Mutating a nanobody against ribosomal protein uL23

The target is large ribosomal subunit protein uL23 from Verrucomicrobiota, possibly just one domain of it.

Target sequence: MNEPFDHLQTVLLTEKATLLSEKENQYVFRVAPRANKLEIKRAVEVLFKKTVVNVNTANFAGKKKRERTASFGRRANWKKAIVTLKEGEKLDLV

Starting nanobody (numbered sequentially, not by an antibody scheme): QVQLVESGGGLVQPGGSLRLSCAASGFTSDNATMYWVRQAPGKGPEWLSHMRLANGETKYTDSVKGRFTISRDNAKNTLYLQMNSLKPDDTAVYYCVALIRGSYLIAYWGQGTQVTVSS

Predicted structure:
Amino acid sequence: MNEPFDHLQTVLLTEKATLLSEKENQYVFRVAPRANKLEIKRAVEVLFKKTVVNVNTANFAGKKKRERTASFGRRANWKKAIVTLKEGEKLDLV
Amino acid sequence: QVQLVESGGGLVQPGGSLRLSCAASGFTSDNATMYWVRQAPGKGPEWLSHMRLANGETKYTDSVKGRFTISRDNAKNTLYLQMNSLKPDDTAVYYCVALIRGSYLIAYWGQGTQVTVSS
């Protein structure tokens, strides 16, 4: 069983993360709600070959809206991850 | 929508060669970077190589530089990893990953293909 790698396969990274990097060396990602900080750190380090010094996360509910009918298809919850890279390192997102 | 299907894995003797393929569909090449990543038994995932599809730029990790070559057939939208001078330490599941830029940066992973280097 590839338990550690299963979580890497559910991590989503967002382009908007690059908008924060110039001030705080921080990037914002949207990741699977089950992803933990270590999995997120590993995924970012593997995909970008950079050093992650900190990961903070917050969970968000799927959109709460006006009523819906998709009783079986509520938009999935998601997790916000703020990833701080080692000083002097930047993501190469192209 | 986006699909990545790896193939080409198998059993090979030390010193041998294999070429892995990753058939890709469902995205445009101008906004993608493709990767080869492997995971050996009991270890974390290891980045090996990537190619930016817009300009063809490639990079390799030191442990495979000179032995592995990433390439792409644009007509078939297929990424390759040519692996030469294989060693037992290269035994792992090899994954193709597509990192696609849009309103969000999204990573898609293939199912993986097993490579076993053993006499």

All the structures and binding changes below are computed predictions, not experimental observations.

Trial 1. Would Y104D+A107I be predicted to mature the nanobody's affinity? Result: Yes, by a large margin, and this becomes the baseline. The starting design has no reliable placement on the target. Now CDR3 residue D104 rests against the target's T10 and L12 and hydrogen-bonds to the L13 backbone. The binder's I107, also in CDR3, touches target L8, Q9 and L47, and makes a backbone-to-backbone hydrogen bond with strand residue Q9. Isoleucine plausibly fills a hydrophobic site that alanine cannot, though this trial cannot divide the credit.

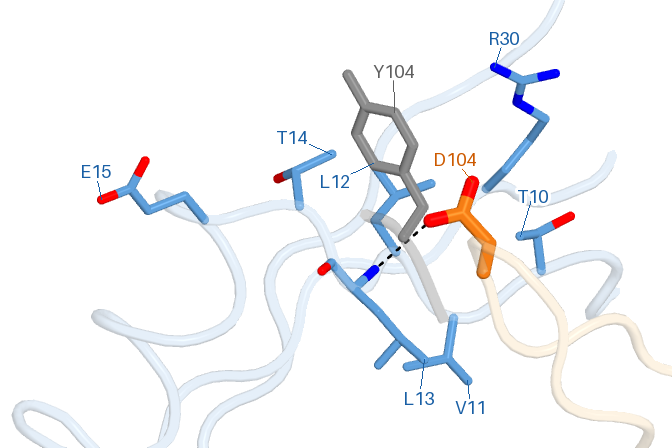
Y104D near target T10, L12 and L13, with the old side chain gray, the new one orange and target residues blue. Only one of the repeated predictions is pictured each time, with dashes for its possible hydrogen bonds; some don't hold up in repeat predictions, and the text doesn't count them.

Trial 2. Is the interaction likely to be reinforced by A32W+L99N? Result: No, it is likely to be badly undermined, so the baseline stays. In CDR1, A32 only grazes target V94, while CDR3's L99 lies against L47 and F48 on a target helix. The variant cannot be placed with confidence. Polar asparagine seems a poor partner for that greasy pair, but the bulk of tryptophan could also be responsible.

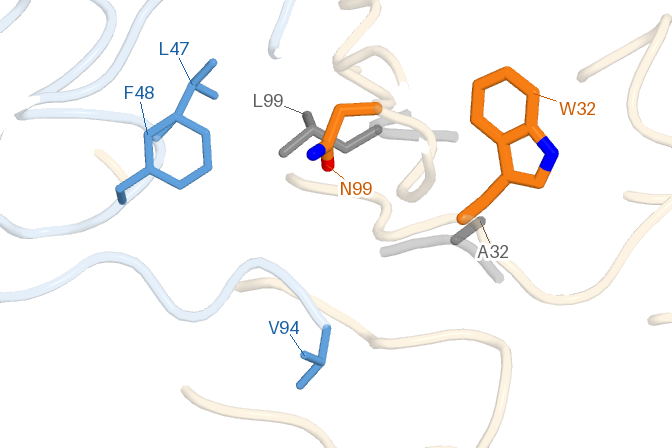
A32W+L99N, with target L47, F48 and V94.

Trial 3. What happens to predicted binding if we go with R101L+D104E? Result: It gets weaker, and we keep the baseline. In CDR3, R101 reaches both L13 and V94 of the target, whereas leucine reaches only V94. E104 still touches target T10 but gives up L12 and the hydrogen bond to L13, and the binder's I106 slips off T10. Both mutations thin the contacts around target L13, so neither can be singled out.

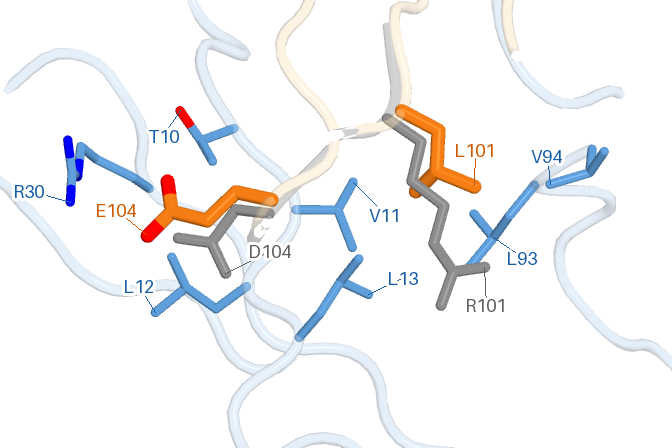
R101L+D104E, with target T10, L12, L13 and V94.

Trial 4. Does S103L+I106P reduce the binder's predicted affinity? Result: Yes, sharply, and both mutations are dropped. In the baseline's CDR3, S103 just brushes target L13 and I106 sits against target T10. The variant has no dependable binding mode. Proline restricts the backbone and may distort the stretch that pairs with the target's strand, although leucine's share is unknown.

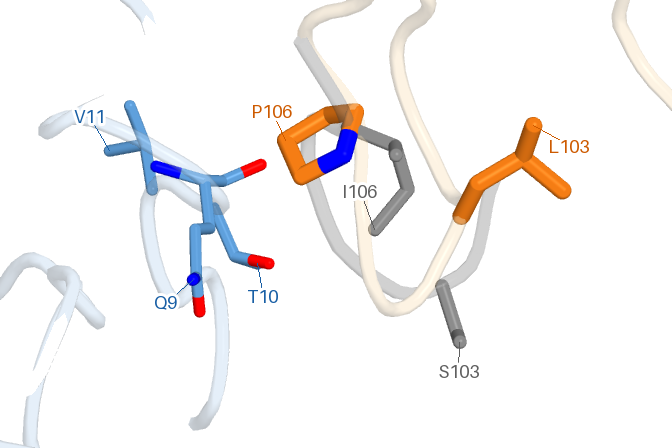
S103L+I106P laid onto the earlier design's pose, with target Q9, T10 and V11.

Trial 5. Would R101W+I107F count as affinity-maturing in the model? Result: No, it erodes predicted affinity severely, and the baseline stands. The baseline has R101 against target L13 and V94, and I107 nestled among target L8, Q9 and L47. With aromatic rings at both positions, the model no longer settles on a complex. One or both may be too bulky for the available space.

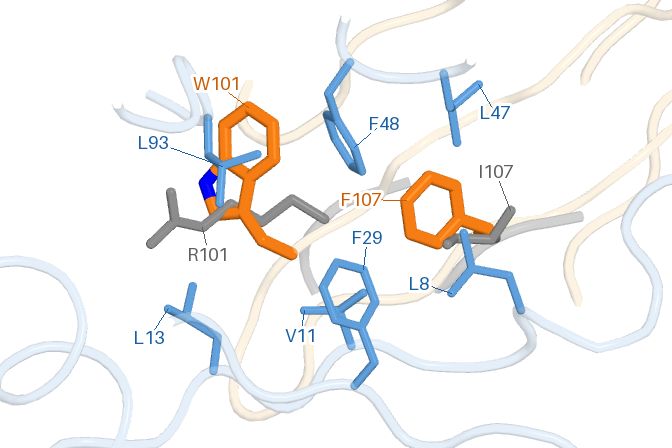
R101W+I107F, with target L8, L13, L47 and F48.

Trial 6. Is I107S likely to reinforce the interaction? Result: No, it likely weakens it greatly, so isoleucine stays. This single mutation is enough to leave the binder's placement uncertain. Serine has the same backbone atoms to offer target Q9, but it cannot cover target L8 and L47. We can infer that hydrophobic packing at position 107 helps hold the strand pairing in place.

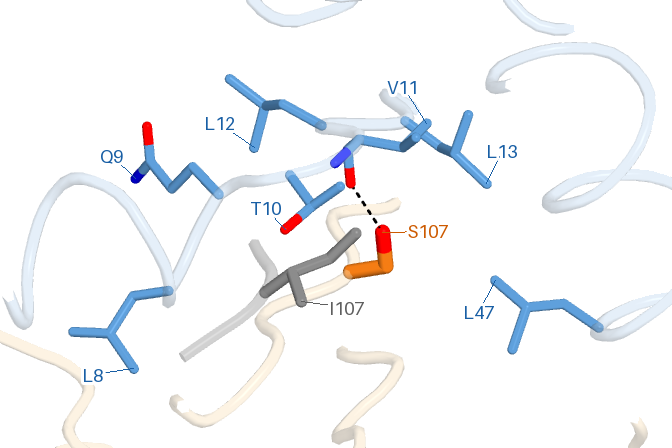
I107S, with target L8, Q9 and L47.

Trial 7. What is expected to happen to binding with D104Y+I106R? Result: It gets much weaker, and the baseline is unchanged. Both original residues touch target T10, and D104 adds contact with L12 and its hydrogen bond to L13. No credible complex emerges once they are replaced. The pair removes a negative charge, adds a positive one and brings extra bulk, any of which might disturb this part of CDR3.

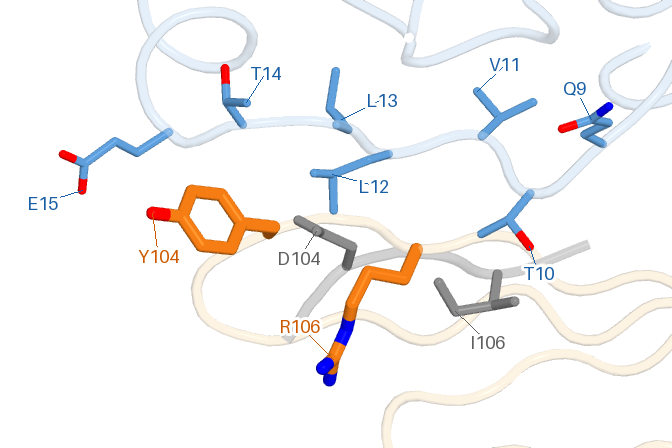
D104Y+I106R, with target T10, L12 and L13.

Trial 8. Does S103I lower the computed affinity? Result: No, it leaves it about as is, and the mutation is not kept. Isoleucine, like serine, only skims target L13, although the binder's L105 picks up contact with target V94. Position 103 seems too peripheral for a larger hydrophobic side chain to pay off.

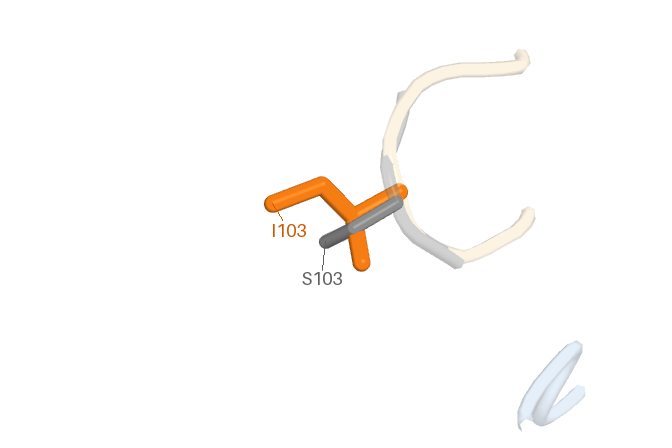
S103I, with no target residue close enough to be drawn.

Trial 9. Would Y35H be considered a step toward higher predicted affinity? Result: Yes, it matures affinity in the model and joins the baseline. This CDR1 position lies against target L47 whether it holds tyrosine or histidine. The smaller ring may fit more comfortably beside the target's helix, but the contacts themselves do not explain the gain.

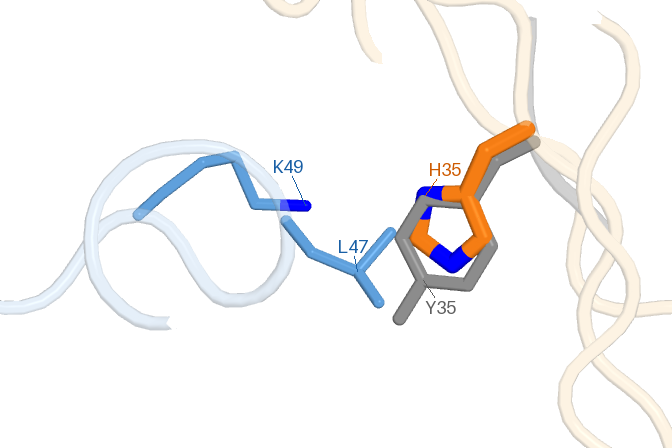
Y35H, with target L47 and K49.

Trial 10. Is the interaction likely to be strengthened by V97S+I107T? Result: No, it is likely to be greatly undermined, and neither mutation is retained. At the base of CDR3, V97 presses on target L47, which serine hardly reaches. T107 keeps the backbone bond to target Q9 and contact with L47, but trades packing against L8 and Q9 for a hydrogen bond to the L8 backbone. The binder's V37 also gains contact with target V46. These additions apparently cannot make up for the hydrophobic surface lost at the two positions.

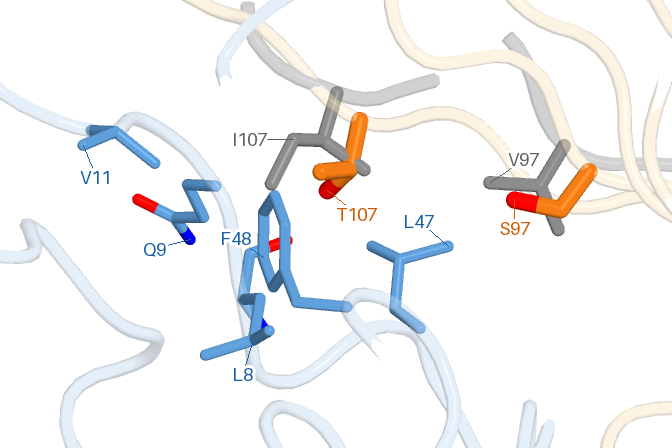
V97S+I107T, with target L8, Q9, L47 and F48.

Trial 11. What happens to modelled binding if we choose R52M? Result: Nothing really; it is roughly unchanged, and arginine stays. In CDR2, R52 forms a salt bridge with target D92. Methionine loses this and makes only glancing contact with target V94, while the binder's W109 gains contact with target D6. The salt bridge therefore looks dispensable, or its loss is offset.

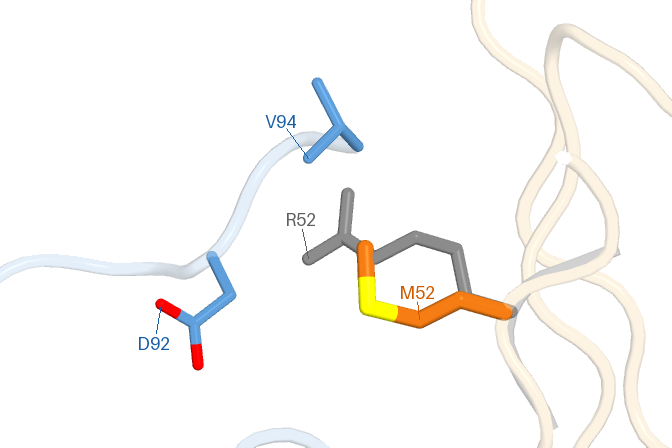
R52M, with target D92 and V94.

Trial 12. Does T33Y+D104Y reduce the affinity we expect for the target? Result: Yes, drastically, so the baseline holds. CDR1's T33 hydrogen-bonds to the backbone of target V94, and D104 to that of target L13. With two tyrosines there, the binder has no trustworthy placement. Large rings may be unable to take over these close polar contacts, but their separate effects are unresolved here.

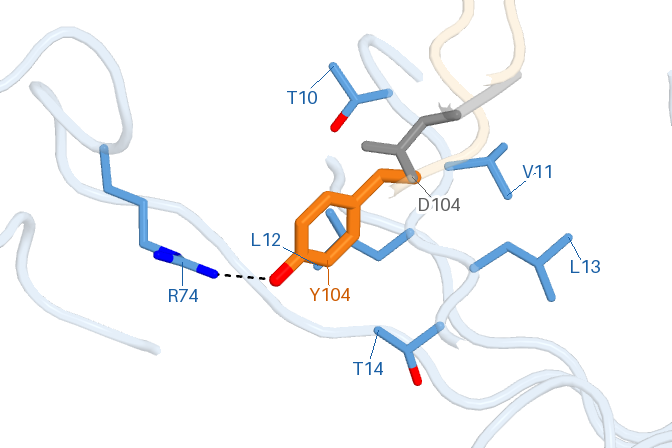
D104Y, with target T10, L12 and L13.

Trial 13. Would R52K+D104E mature the predicted affinity? Result: No, it stays about flat, and we keep the baseline. Lysine preserves the salt bridge with target D92. E104 touches target L12 but loses T10 and the hydrogen bond to L13. That bond thus seems nonessential, at least when the side chain remains acidic. This also casts some suspicion on R101L in trial 3, though the backgrounds differ.

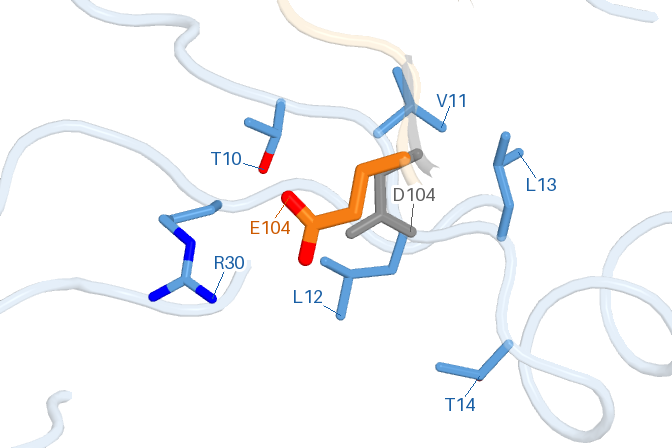
D104E, with target T10, L12 and L13.

Trial 14. Is T33I+I106E likely to reinforce the interaction? Result: Yes, it is likely reinforced, and both mutations enter the baseline. I33 exchanges threonine's hydrogen bond to target V94 for hydrophobic contact with that residue. E106 still lies against target T10 and now hydrogen-bonds to it too. Elsewhere, the binder's L105 meets target V94 and its W109 meets target D6. Each mutation plausibly suits its partner, isoleucine beside a valine and a carboxylate beside a threonine, but neither is tested alone.

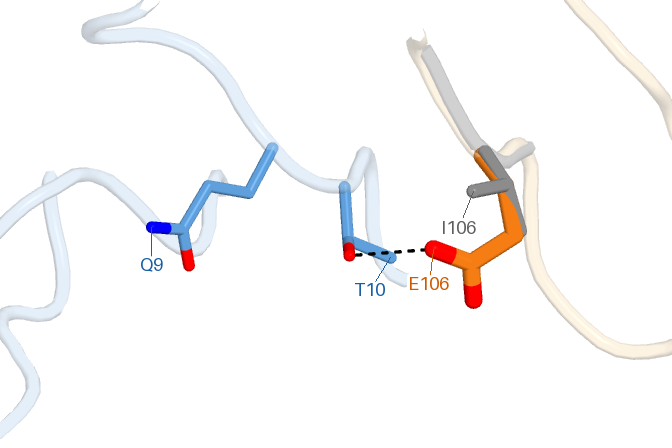
I106E, with target Q9 and T10.

Trial 15. What happens to predicted binding with D104Y alone? Result: It gets weaker, so aspartate stays. Tyrosine keeps contact with target T10 and L12, and the binder's L105 gains target F48, but the hydrogen bond to L13 disappears. Since glutamate also lacks that bond in trial 13 without evident cost, the lost charge or the ring's bulk may matter more.

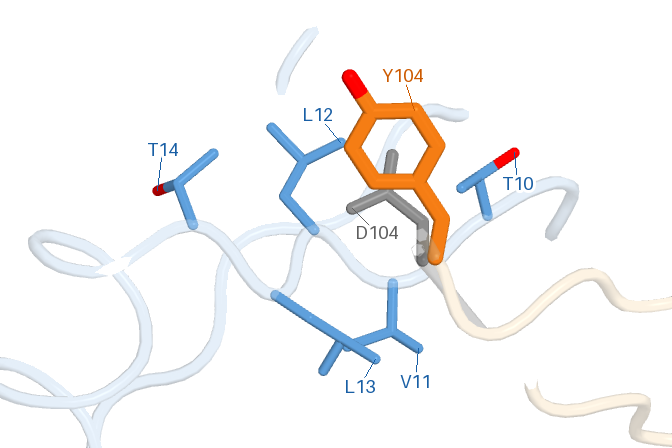
D104Y, with target T10, L12 and L13.

Trial 16. Does L99W reduce the modelled affinity? Result: Yes, by a large amount, and leucine is retained. Tryptophan still touches target L47 and F48, but three other contacts go: binder H35 with target L47, the R52 salt bridge with target D92, and a hydrogen bond from binder R101 to the target's L93 backbone. The oversized ring probably pushes the neighbouring parts of the interface apart.

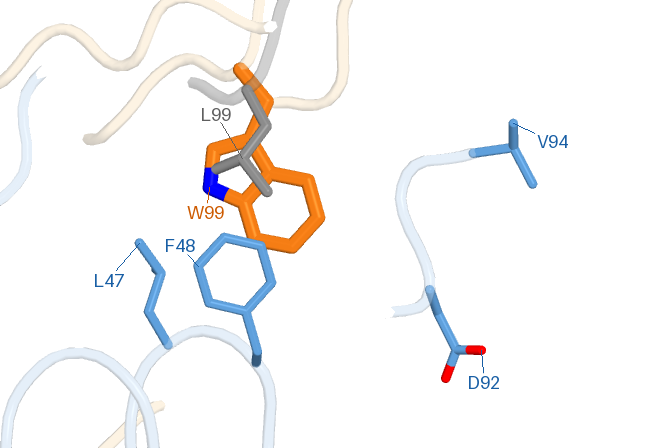
L99W, with target L47, F48, D92 and V94.

Trial 17. Would R52K+D104N be considered affinity-maturing in these predictions? Result: No, it erodes affinity, and the baseline remains. K52 keeps the salt bridge with target D92, and N104 reproduces aspartate's contacts with target T10, L12 and L13, including the hydrogen bond. The binder's R101, however, loses its bond to the target's L93 backbone. R52K accompanies an unchanged outcome in trial 13, so the missing charge at 104 is the likelier cause, though no salt bridge there accounts for it.

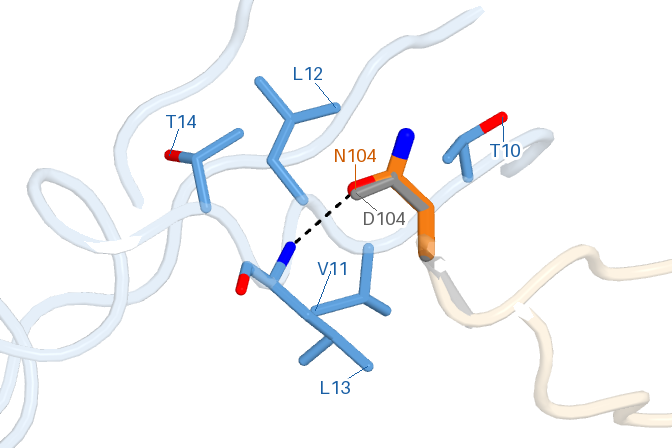
D104N, with target T10, L12 and L13.

The best design overall comes from trial 14 and carries T33I+Y35H+Y104D+I106E+A107I. It has a confidently modelled interface and is predicted to bind far better than the start.

Final sequence: QVQLVESGGGLVQPGGSLRLSCAASGFTSDNAIMHWVRQAPGKGPEWLSHMRLANGETKYTDSVKGRFTISRDNAKNTLYLQMNSLKPDDTAVYYCVALIRGSDLEIYWGQGTQVTVSS

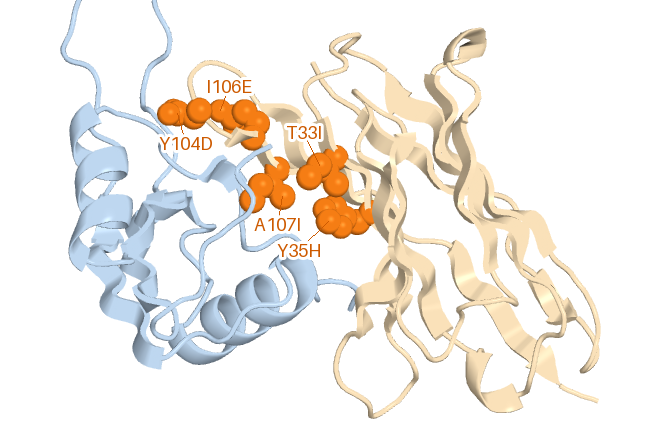
The whole final complex, with the target pale blue, the binder pale orange and side chains that differ from the start as orange spheres.

So what does this target want? The predictions favor a CDR3 that pairs with its strand, binder L105 with target V11 and binder I107 with target Q9. They favor medium-sized hydrophobic side chains at binder positions 97, 99 and 107 around target L47 and F48, with histidine preferred to tyrosine at 35. An acidic residue suits position 104, and the combination of I33 against target V94 and E106 against target T10 is favored. The binder's R101, which reaches target L13, L93 and V94, is probably worth keeping. Framework residues V37, Q39, P45, W47, Y95 and W109, none of them varied, cover the target's P4 to D6 loop and its helix. Binder positions 52 and 103 look more forgiving.

The predictions argue most directly against serine at 107, tryptophan at 99 and tyrosine at 104. Polar residues at 97 or 99, aromatic rings at 32, 33, 101 or 107, and proline or arginine at 106 also deserve caution, although each fares poorly only as part of a pair.